Scientist: The target is antibiotic biosynthesis monooxygenase from Frankiaceae: MFLQVIQGRVPDRSAMRVQHDRWLAEIGSDAPGWLGSTAGVTEDDRFVCLSRFSSAEALVRLGARTDQREWWARTERLFLGPVVTAEFHDVEIMLEGGADDASFVQVVQGRATDTARLAVLQKELLRHLPDGRPDMIGGLAAVGPDGRFMRVFYFSDEELARAGEHGEPLPEVAEIDFDLRELSGEPTYHDLRHPWLASPPPAGPAAGRAGETSASETGAGAARSAAKAGSEPWSQPDRRAAARRR

The starting minibinder is: SLFSGAGRALEDELWDLVDDITDDNAEEILKILVDYVKEHPYLYFIIKKMLALNPKNAGVLAEFERRAG

A model of the two together, with the target as the first chain:
């Protein structure tokens, strides 16, 4: 699985939703290798789009389409300031990965220098989380060679997610979370309270798929983002815990 | 976050306690740390890691493991 992430400030979320719905109707209906997406706008106008592909080549082929490039040209105008991109070749999943029936999605991102240890810790986290967090119905985790990492958690309900945040964690999960924060500092959190979730339409009779749901936005940003890969740094982690120890 | 609100406030309090350890107050702080584990068992490994980060706390860490382990 290949994951593309597109982020930026979008003051007009209604206009972005229109572009999202247009992409799904006009492009996503015939986008070979697109596996689905998770998108939304935070309460502070930060747009996040997570697009899943069968391969990096599927993303490149989509980006070469004229309709995709034209769609991105219109959509890019909705961003205030830079468009930040990231791409991940190795994606760990929790449960079935993404969940189109989620009503709340939390995105966690940061940087680490020891990417091998970060990958191990993220895998162990995803292994243990379901035992102590029944409110989580899916998840993804990835880390790239440049040290950028991402974790995405899918929740059936925001109120259950908040109760879980304030609940007592399993010891294994608490220990792994502590090690992750020591390795990478405090990550950045983005809350998608009204996520836009989509999967490709069912294939022909030989390859029908379950899980098709709401409209989605993806793809065009993927192609342009691949062309611009490596240009924008990740959001800075929160260092409050480290500062207190000093 | 996975653990926010009350959990992060507890962690901040624990850091304040661990950072304040001296030879004169070590026993008092140790009793408080053990009481936190009694109320919140998941804190056992967290407090161990906090104490382990500073080698000066090796004696307190060993005694914590003995009392709370």
């Amino acid at each position: 699985m290949f994951l593309q992430v597109i982020q930026g400030r979008v003051p007009d979320r209604s206009a972005m939703r229109v572009q999202h719905d247009r992409w799904l109707a006009e492009i996503g209906s015939d986008a070979p290798g697109w596996l689905g997406s998770t998108a939304g706008v935070t309460e502070d106008d930060r747009f996040v789009c997570l697009s899943r592909f069968s391969s990096a080549e599927a993303l490149v082929r989509l980006g070469a389409r004229t309709d995709q490039r034209e769609w991105w040209a219109r959509t890019e105008r909705l961003f205030l300031g830079p468009v930040v991109t990231a791409e991940f070749h190795d994606v760990e999943i929790m449960l079935e990965g993404g969940a189109d029936d989620a009503s709340f999605v939390q995105v966690v991102q940061g940087r680490a220098t020891d990417t091998a240890r970060l990958a191990v810790l993220q895998k162990e986290l995803l292994r243990h989380l379901p035992d102590g967090r029944p409110d989580m119905i899916g998840g993804l985790a990835a880390v790239g060679p440049d040290g950028r990492f991402m974790r995405v958690f899918y929740f059936s309900d925001e109120e259950l997610a908040r109760a879980g945040e304030h609940g007592e964690p399993l010891p294994e999960v608490a220990e792994i979370d502590f090690d992750l924060r020591e390795l990478s500092g405090e990550p950045t959190y983005h809350d998608l309270r009204h996520p836009w979730l989509a999967s490709p339409p069912p294939a022909g009779p030989a390859a029908g798929r379950a899980g098709e749901t709401s409209a989605s936005e993806t793809g065009a940003g993927a192609a342009r983002s691949a062309a611009k890969a490596g240009s924008e740094p990740w959001s800075q982690p929160d260092r409050r815990a480290a500062a207190r120890r000093r | 976050s996975l653990f926010s609100g009350a959990g992060r406030a507890l962690e901040d309090e624990l850091w304040d306690l661990v950072d304040d350890i001296t030879d004169d107050n070590a026993e008092e702080i140790l009793k408080i740390l053990v009481d936190y584990v009694k109320e919140h068992p998941y804190l056992y490994f967290i407090i161990k890691k906090m104490l382990a980060l500073n080698p000066k706390n090796a004696g307190v860490l060993a005694e914590f493991e003995r009392r709370a382990g």

Every structure and outcome here is a computed prediction, with no binding measurements behind it.

The binder's M50, in helix 3, rests against the target's F178. Is M50W positive, negative or null for affinity?

Colleague: Strongly negative, by prediction. The binder no longer settles into a reliable pose, so there are no new contacts to read. The rigid indole may be too large for a space that flexible methionine fits.

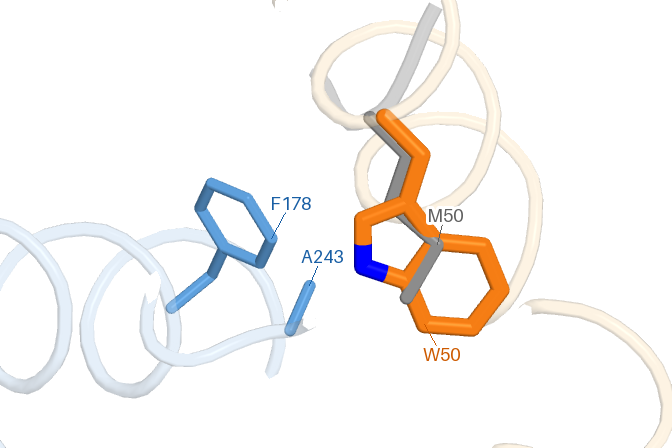
M50W near target F178 and A243, with the old side chain gray, the new one orange and target residues blue. Here and below, any dashes link polar atoms that lie close in one sampled model; the text goes by what most predictions agree on, which may be fewer bonds.

Scientist: The binder's D20, in helix 1, has no steady target contact. True or false: with D20N, it no longer binds as well as the incumbent, our best design so far.

Colleague: False; it is predicted to bind about as well. N20 finds no partner either, so this charge probably matters little to the interface.

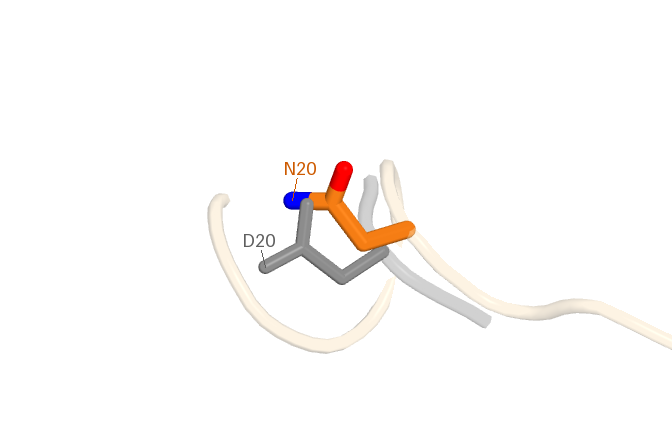
D20N, with no target residue close enough to draw.

Scientist: D16, on the same helix, also lacks a steady partner. True or false: the D16W variant would outperform the incumbent.

Colleague: False, it is expected to underperform. W16 gains no lasting contact, and elsewhere the binder's F3 loses its packing against target D177. The local contacts don't explain the decline.

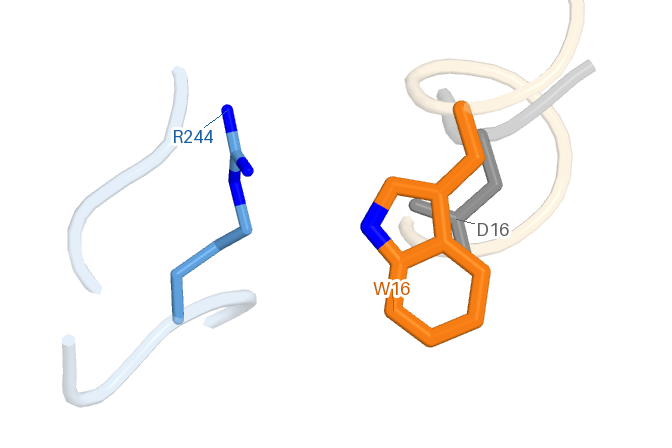
D16W beside target R244.

Scientist: In the binder's N-terminal loop, L2 lies against target L125, L129 and F153, and its backbone hydrogen-bonds to R133. What would you expect L2I to do to binding strength?

Colleague: Probably nothing. I2 keeps target L125 and the R133 bond but loses L129 and F153. Meanwhile, binder S4 trades its side-chain hydrogen bond to target E165 for packing against E165 and H166. Leucine's exact shape appears dispensable.

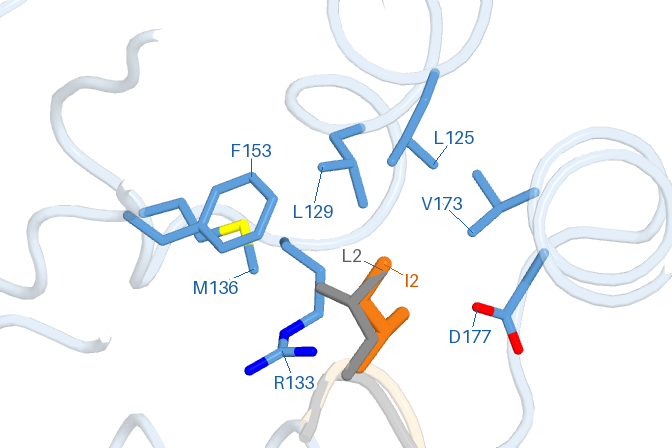
L2I among target L125, L129, R133 and F153.

Scientist: In helix 3, binder K49 touches target E175, F178 and D179, forming a salt bridge with the last, while binder M50 meets F178. How do you rate K49L and M50V together?

Colleague: Most likely very negative for affinity. The prediction gives no dependable placement for this variant. Leucine cannot form the salt bridge, and valine is shorter than methionine and less suited to a helix. Either could matter, but their effects can't be separated here.

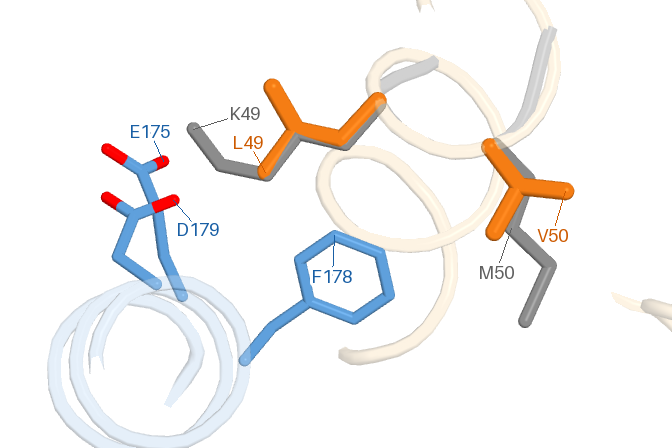
K49L and M50V laid onto the earlier design's pose, with target E175, F178 and D179.

Scientist: Back to binder L2, with its hydrophobic contacts and backbone bond to target R133. True or false: L2Q leaves binding weaker than the incumbent's.

Colleague: False; modelled binding is about equal. Q2 retains target R133 and F153, and binder F3 shifts from target P169 to F153. Binder S1 and S4 lose their backbone bonds to target Q106 and E165, respectively. The loop seems able to rearrange around a polar residue.

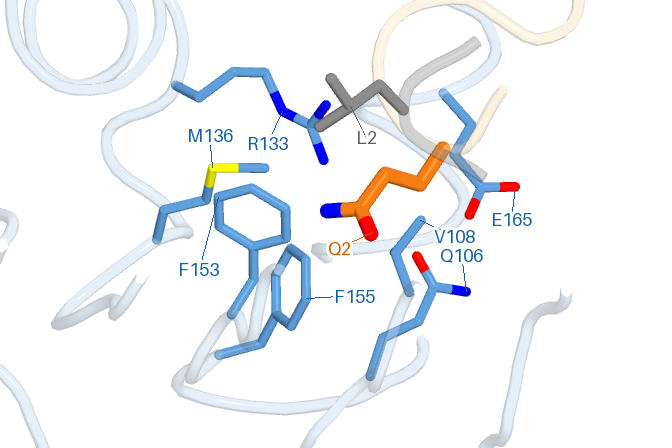
L2Q with target Q106, R133, F153 and E165.

Scientist: In that loop, S4 hydrogen-bonds to target E165 through both backbone and side chain. True or false: S4L would beat the incumbent.

Colleague: False, the two are predicted to tie. L4 keeps the backbone bond and leans against target E165, which suggests the serine hydroxyl is replaceable.

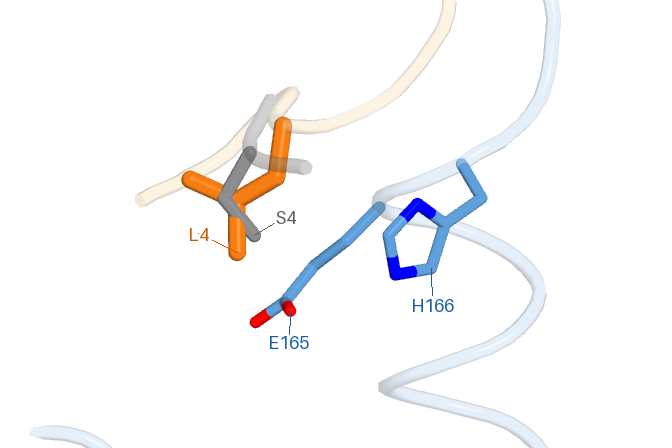
S4L beside target E165 and H166.

Scientist: S4N puts an amide in place of that same E165-bonding hydroxyl. What should it do to binding, if anything?

Colleague: Nothing appreciable is expected. Like leucine, N4 rests against target E165 and preserves the backbone bond. That bond needs no particular side chain, which may explain the tolerance.

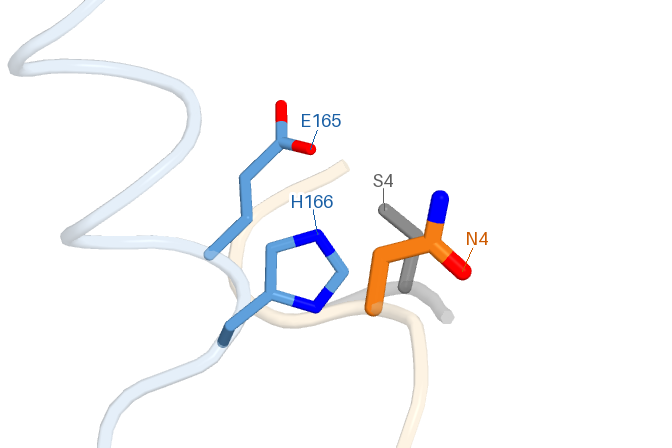
S4N beside target E165 and H166.

Scientist: The binder's Y42, in helix 3, covers target E168, P169, P171 and A174. Rate Y42I for affinity: positive, negative or null?

Colleague: Negative, by prediction. I42 reaches the same residues, but the binder's loop loses contacts: L2 with target L129, F3 with target D177, and the S4 side-chain bond to target E165. Aromatic rings stack well on prolines, and branched isoleucine may be a poor substitute.

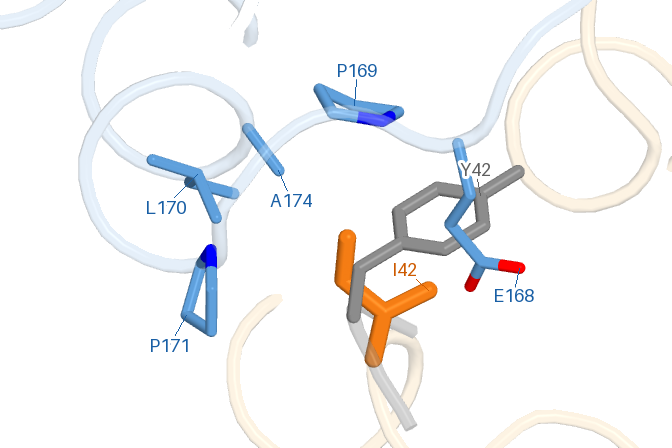
Y42I with target E168, P169, P171 and A174.

Scientist: The binder's E39, in helix 2, makes no persistent target contact. True or false: with E39A, binding falls below the incumbent's.

Colleague: False; computed binding holds level. A39 doesn't engage the target either, so trimming the side chain presumably removes nothing the interface uses.

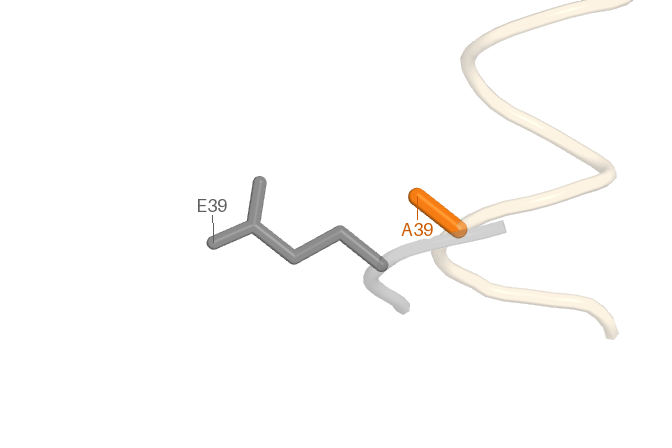
E39A, with no target residue near enough to show.

Scientist: The binder's loop residue F3 nestles against target P169, V173, A174 and D177, and its helix 3 residue I46 against target A174 and F178. True or false: F3E with I46R would outperform the incumbent.

Colleague: False, it is predicted to fall far short, with no trustworthy bound arrangement. Both mutations put charges into largely nonpolar packing, where shedding water is probably costly. Neither can be blamed alone.

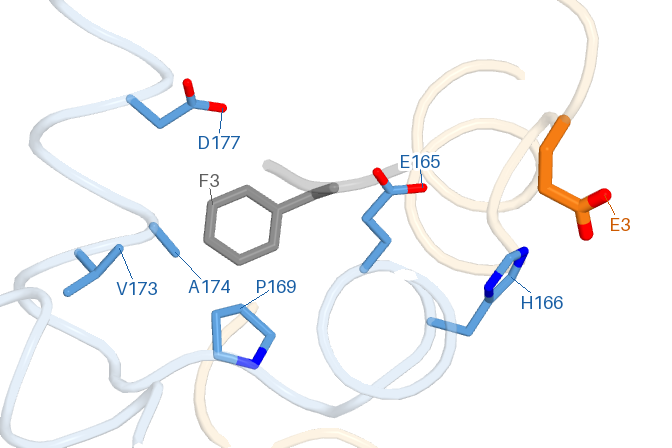
F3E, with the variant laid onto the earlier design's pose, near target P169, V173, A174 and D177.

Scientist: What would you expect from Y42N, which removes the binder's ring from target E168, P169, P171 and A174?

Colleague: Weaker predicted binding. N42 only grazes that stretch. The binder's N-terminus also rearranges: among other changes, S1 lets go of target Q106 and Y189, while L2 gains a backbone bond to Y189. With isoleucine also worse, the site seems to prefer a broad ring to a smaller side chain of either polarity.

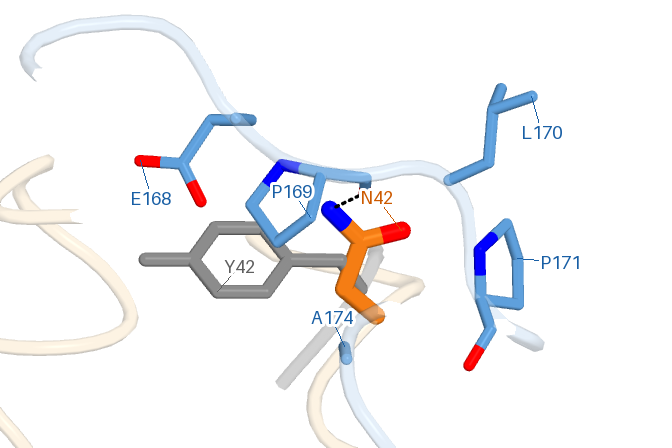
Y42N with target E168, P169, L170, P171 and A174.

Scientist: L2M puts an unbranched side chain where the binder's leucine meets target L125, L129 and F153. Positive, negative or null?

Colleague: Null, most likely. M2 gives up that packing but has backbone bonds to target Q106 and R133. Binder S1 loses Q106, binder F3 moves from target P169 to L125, and binder D12 gains a salt bridge to target R240. The R133 bond survives every substitution here and may matter more than the side chain.

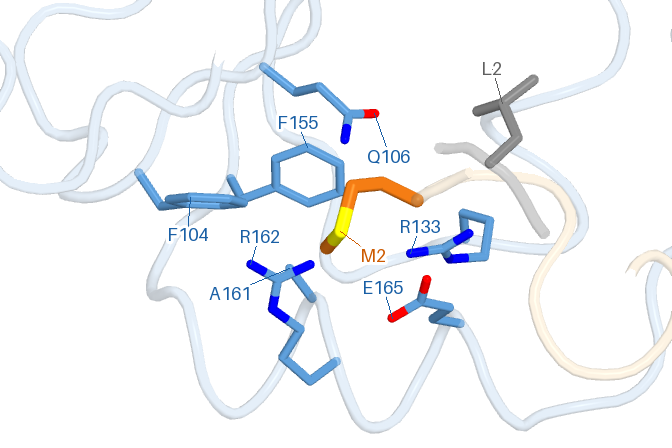
L2M near target F104, Q106, R133 and F155.

Scientist: The binder's D19, in helix 1, just brushes target R244. True or false: with D19T, it no longer matches the incumbent.

Colleague: False; it is expected to bind just as well. T19 is equally marginal against R244, so the aspartate probably contributes little. The starting design remains the incumbent.

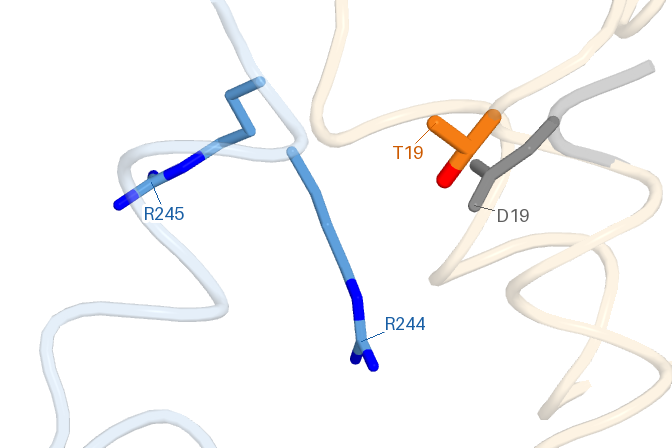
D19T near target R244 and R245.

Scientist: The binder's L53, in helix 3, hardly reaches target E182. True or false: L53R would outperform the incumbent.

Colleague: True, it is predicted to bind better. R53 forms a salt bridge with E182, although binder S4 loses its side-chain bond to target E165. Arginine's reach and positive charge likely turn a glancing contact into a useful one. This variant becomes the incumbent.

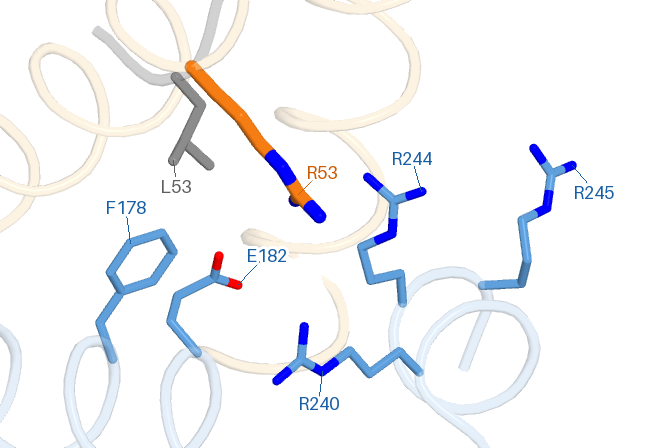
L53R with target F178, E182, R240, R244 and R245.

Scientist: On the same helix, F45 lies against target E175. What do you expect from adding F45N?

Colleague: Stronger binding, according to the prediction. N45 still touches E175 and now hydrogen-bonds to it. An amide can donate a hydrogen bond to a carboxylate, which plausibly makes it a better neighbor than a phenyl ring. F45N is carried forward with L53R.

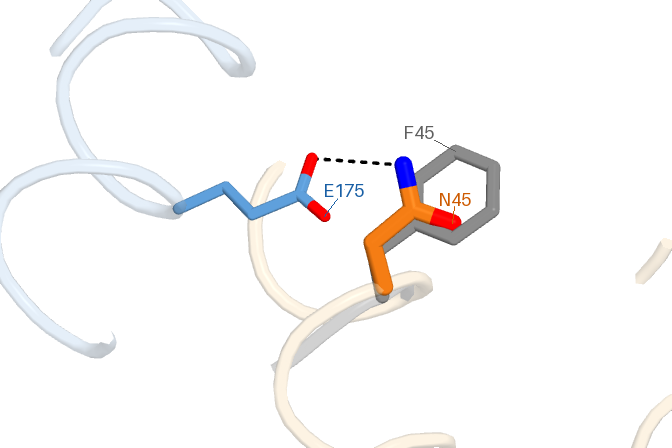
F45N beside target E175.

Scientist: In helix 1, binder G7 has no steady contact. Binder R8 forms a salt bridge with target E186 and a hydrogen bond with Y189, but presses against the like-charged R181. Rate G7V with R8Y.

Colleague: Strongly positive for predicted affinity. V7 meets target P169, while Y8 lies along target R181 and hydrogen-bonds to D177, giving up the arginine's other partners. Binder I46 also gains contact with target E175. Added packing, relief of repulsion and replacement of a flexible glycine could all help, though neither mutation is isolated. Both join the incumbent.

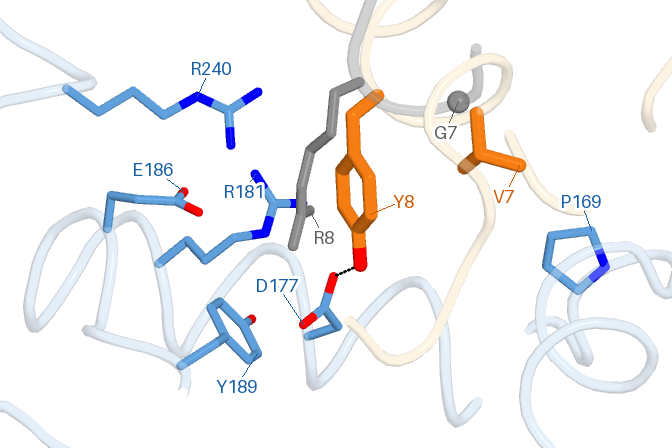
G7V and R8Y with target P169, D177, R181, E186 and Y189.

Scientist: The binder's F3 still sits against target P169, V173, A174 and D177. True or false: with F3I, it binds less well than the incumbent.

Colleague: True, modelled binding weakens. I3 keeps target D177 but otherwise moves to L129, M136 and F153, with a backbone bond to R133. Binder L2 shifts from target L125 and F153 to F104 and Q106, and binder S1 bonds to target D177 instead of Q106. The phenyl ring may help seat the loop, and it stays.

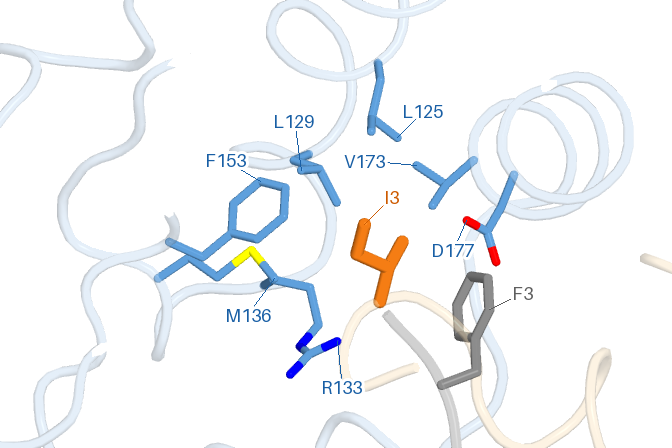
F3I, with the old binder laid onto the new pose, among target L129, R133, M136, F153 and D177.

Scientist: Which design is best overall?

Colleague: The one carrying G7V, R8Y, F45N and L53R, predicted to bind far better than the start: SLFSGAVYALEDELWDLVDDITDDNAEEILKILVDYVKEHPYLYNIIKKMLARNPKNAGVLAEFERRAG

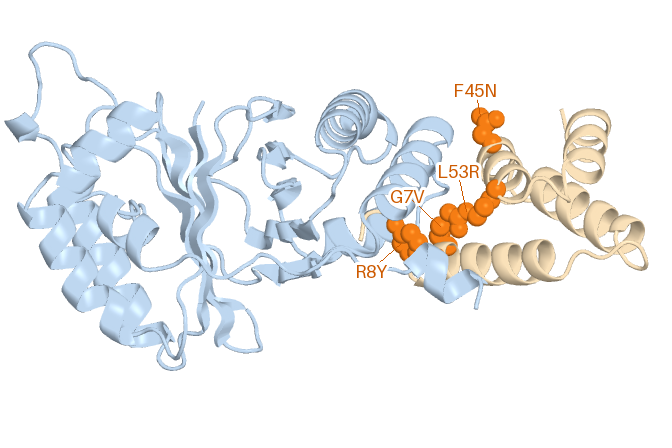
The whole final complex, with the target pale blue, the binder pale orange and side chains that differ from the start as orange spheres.

Scientist: What does this target want from a binder?

Colleague: The predictions favor nonpolar cover for the target's surface from P169 to F178. That means aromatic rings at binder positions 3 and 42, with binder W15, I46 and M50 gathered around target F178.

Around that core, they favor partners for the target's acids: an amide at binder position 45 for E175 and arginine at 53 for E182, with the retained binder K49 bridging to target E175 and D179. Binder V7 and Y8 are favored as a pair, covering target P169 and removing a positive charge from beside R181. Binder positions 2 and 4 tolerate varied side chains while keeping their backbone bonds, and the mutations at 19, 20 and 39 make little difference.

They argue against smaller, nonaromatic residues at binder positions 3 and 42, tryptophan at 16 or 50, charges at 3 and 46 together, and K49L combined with M50V.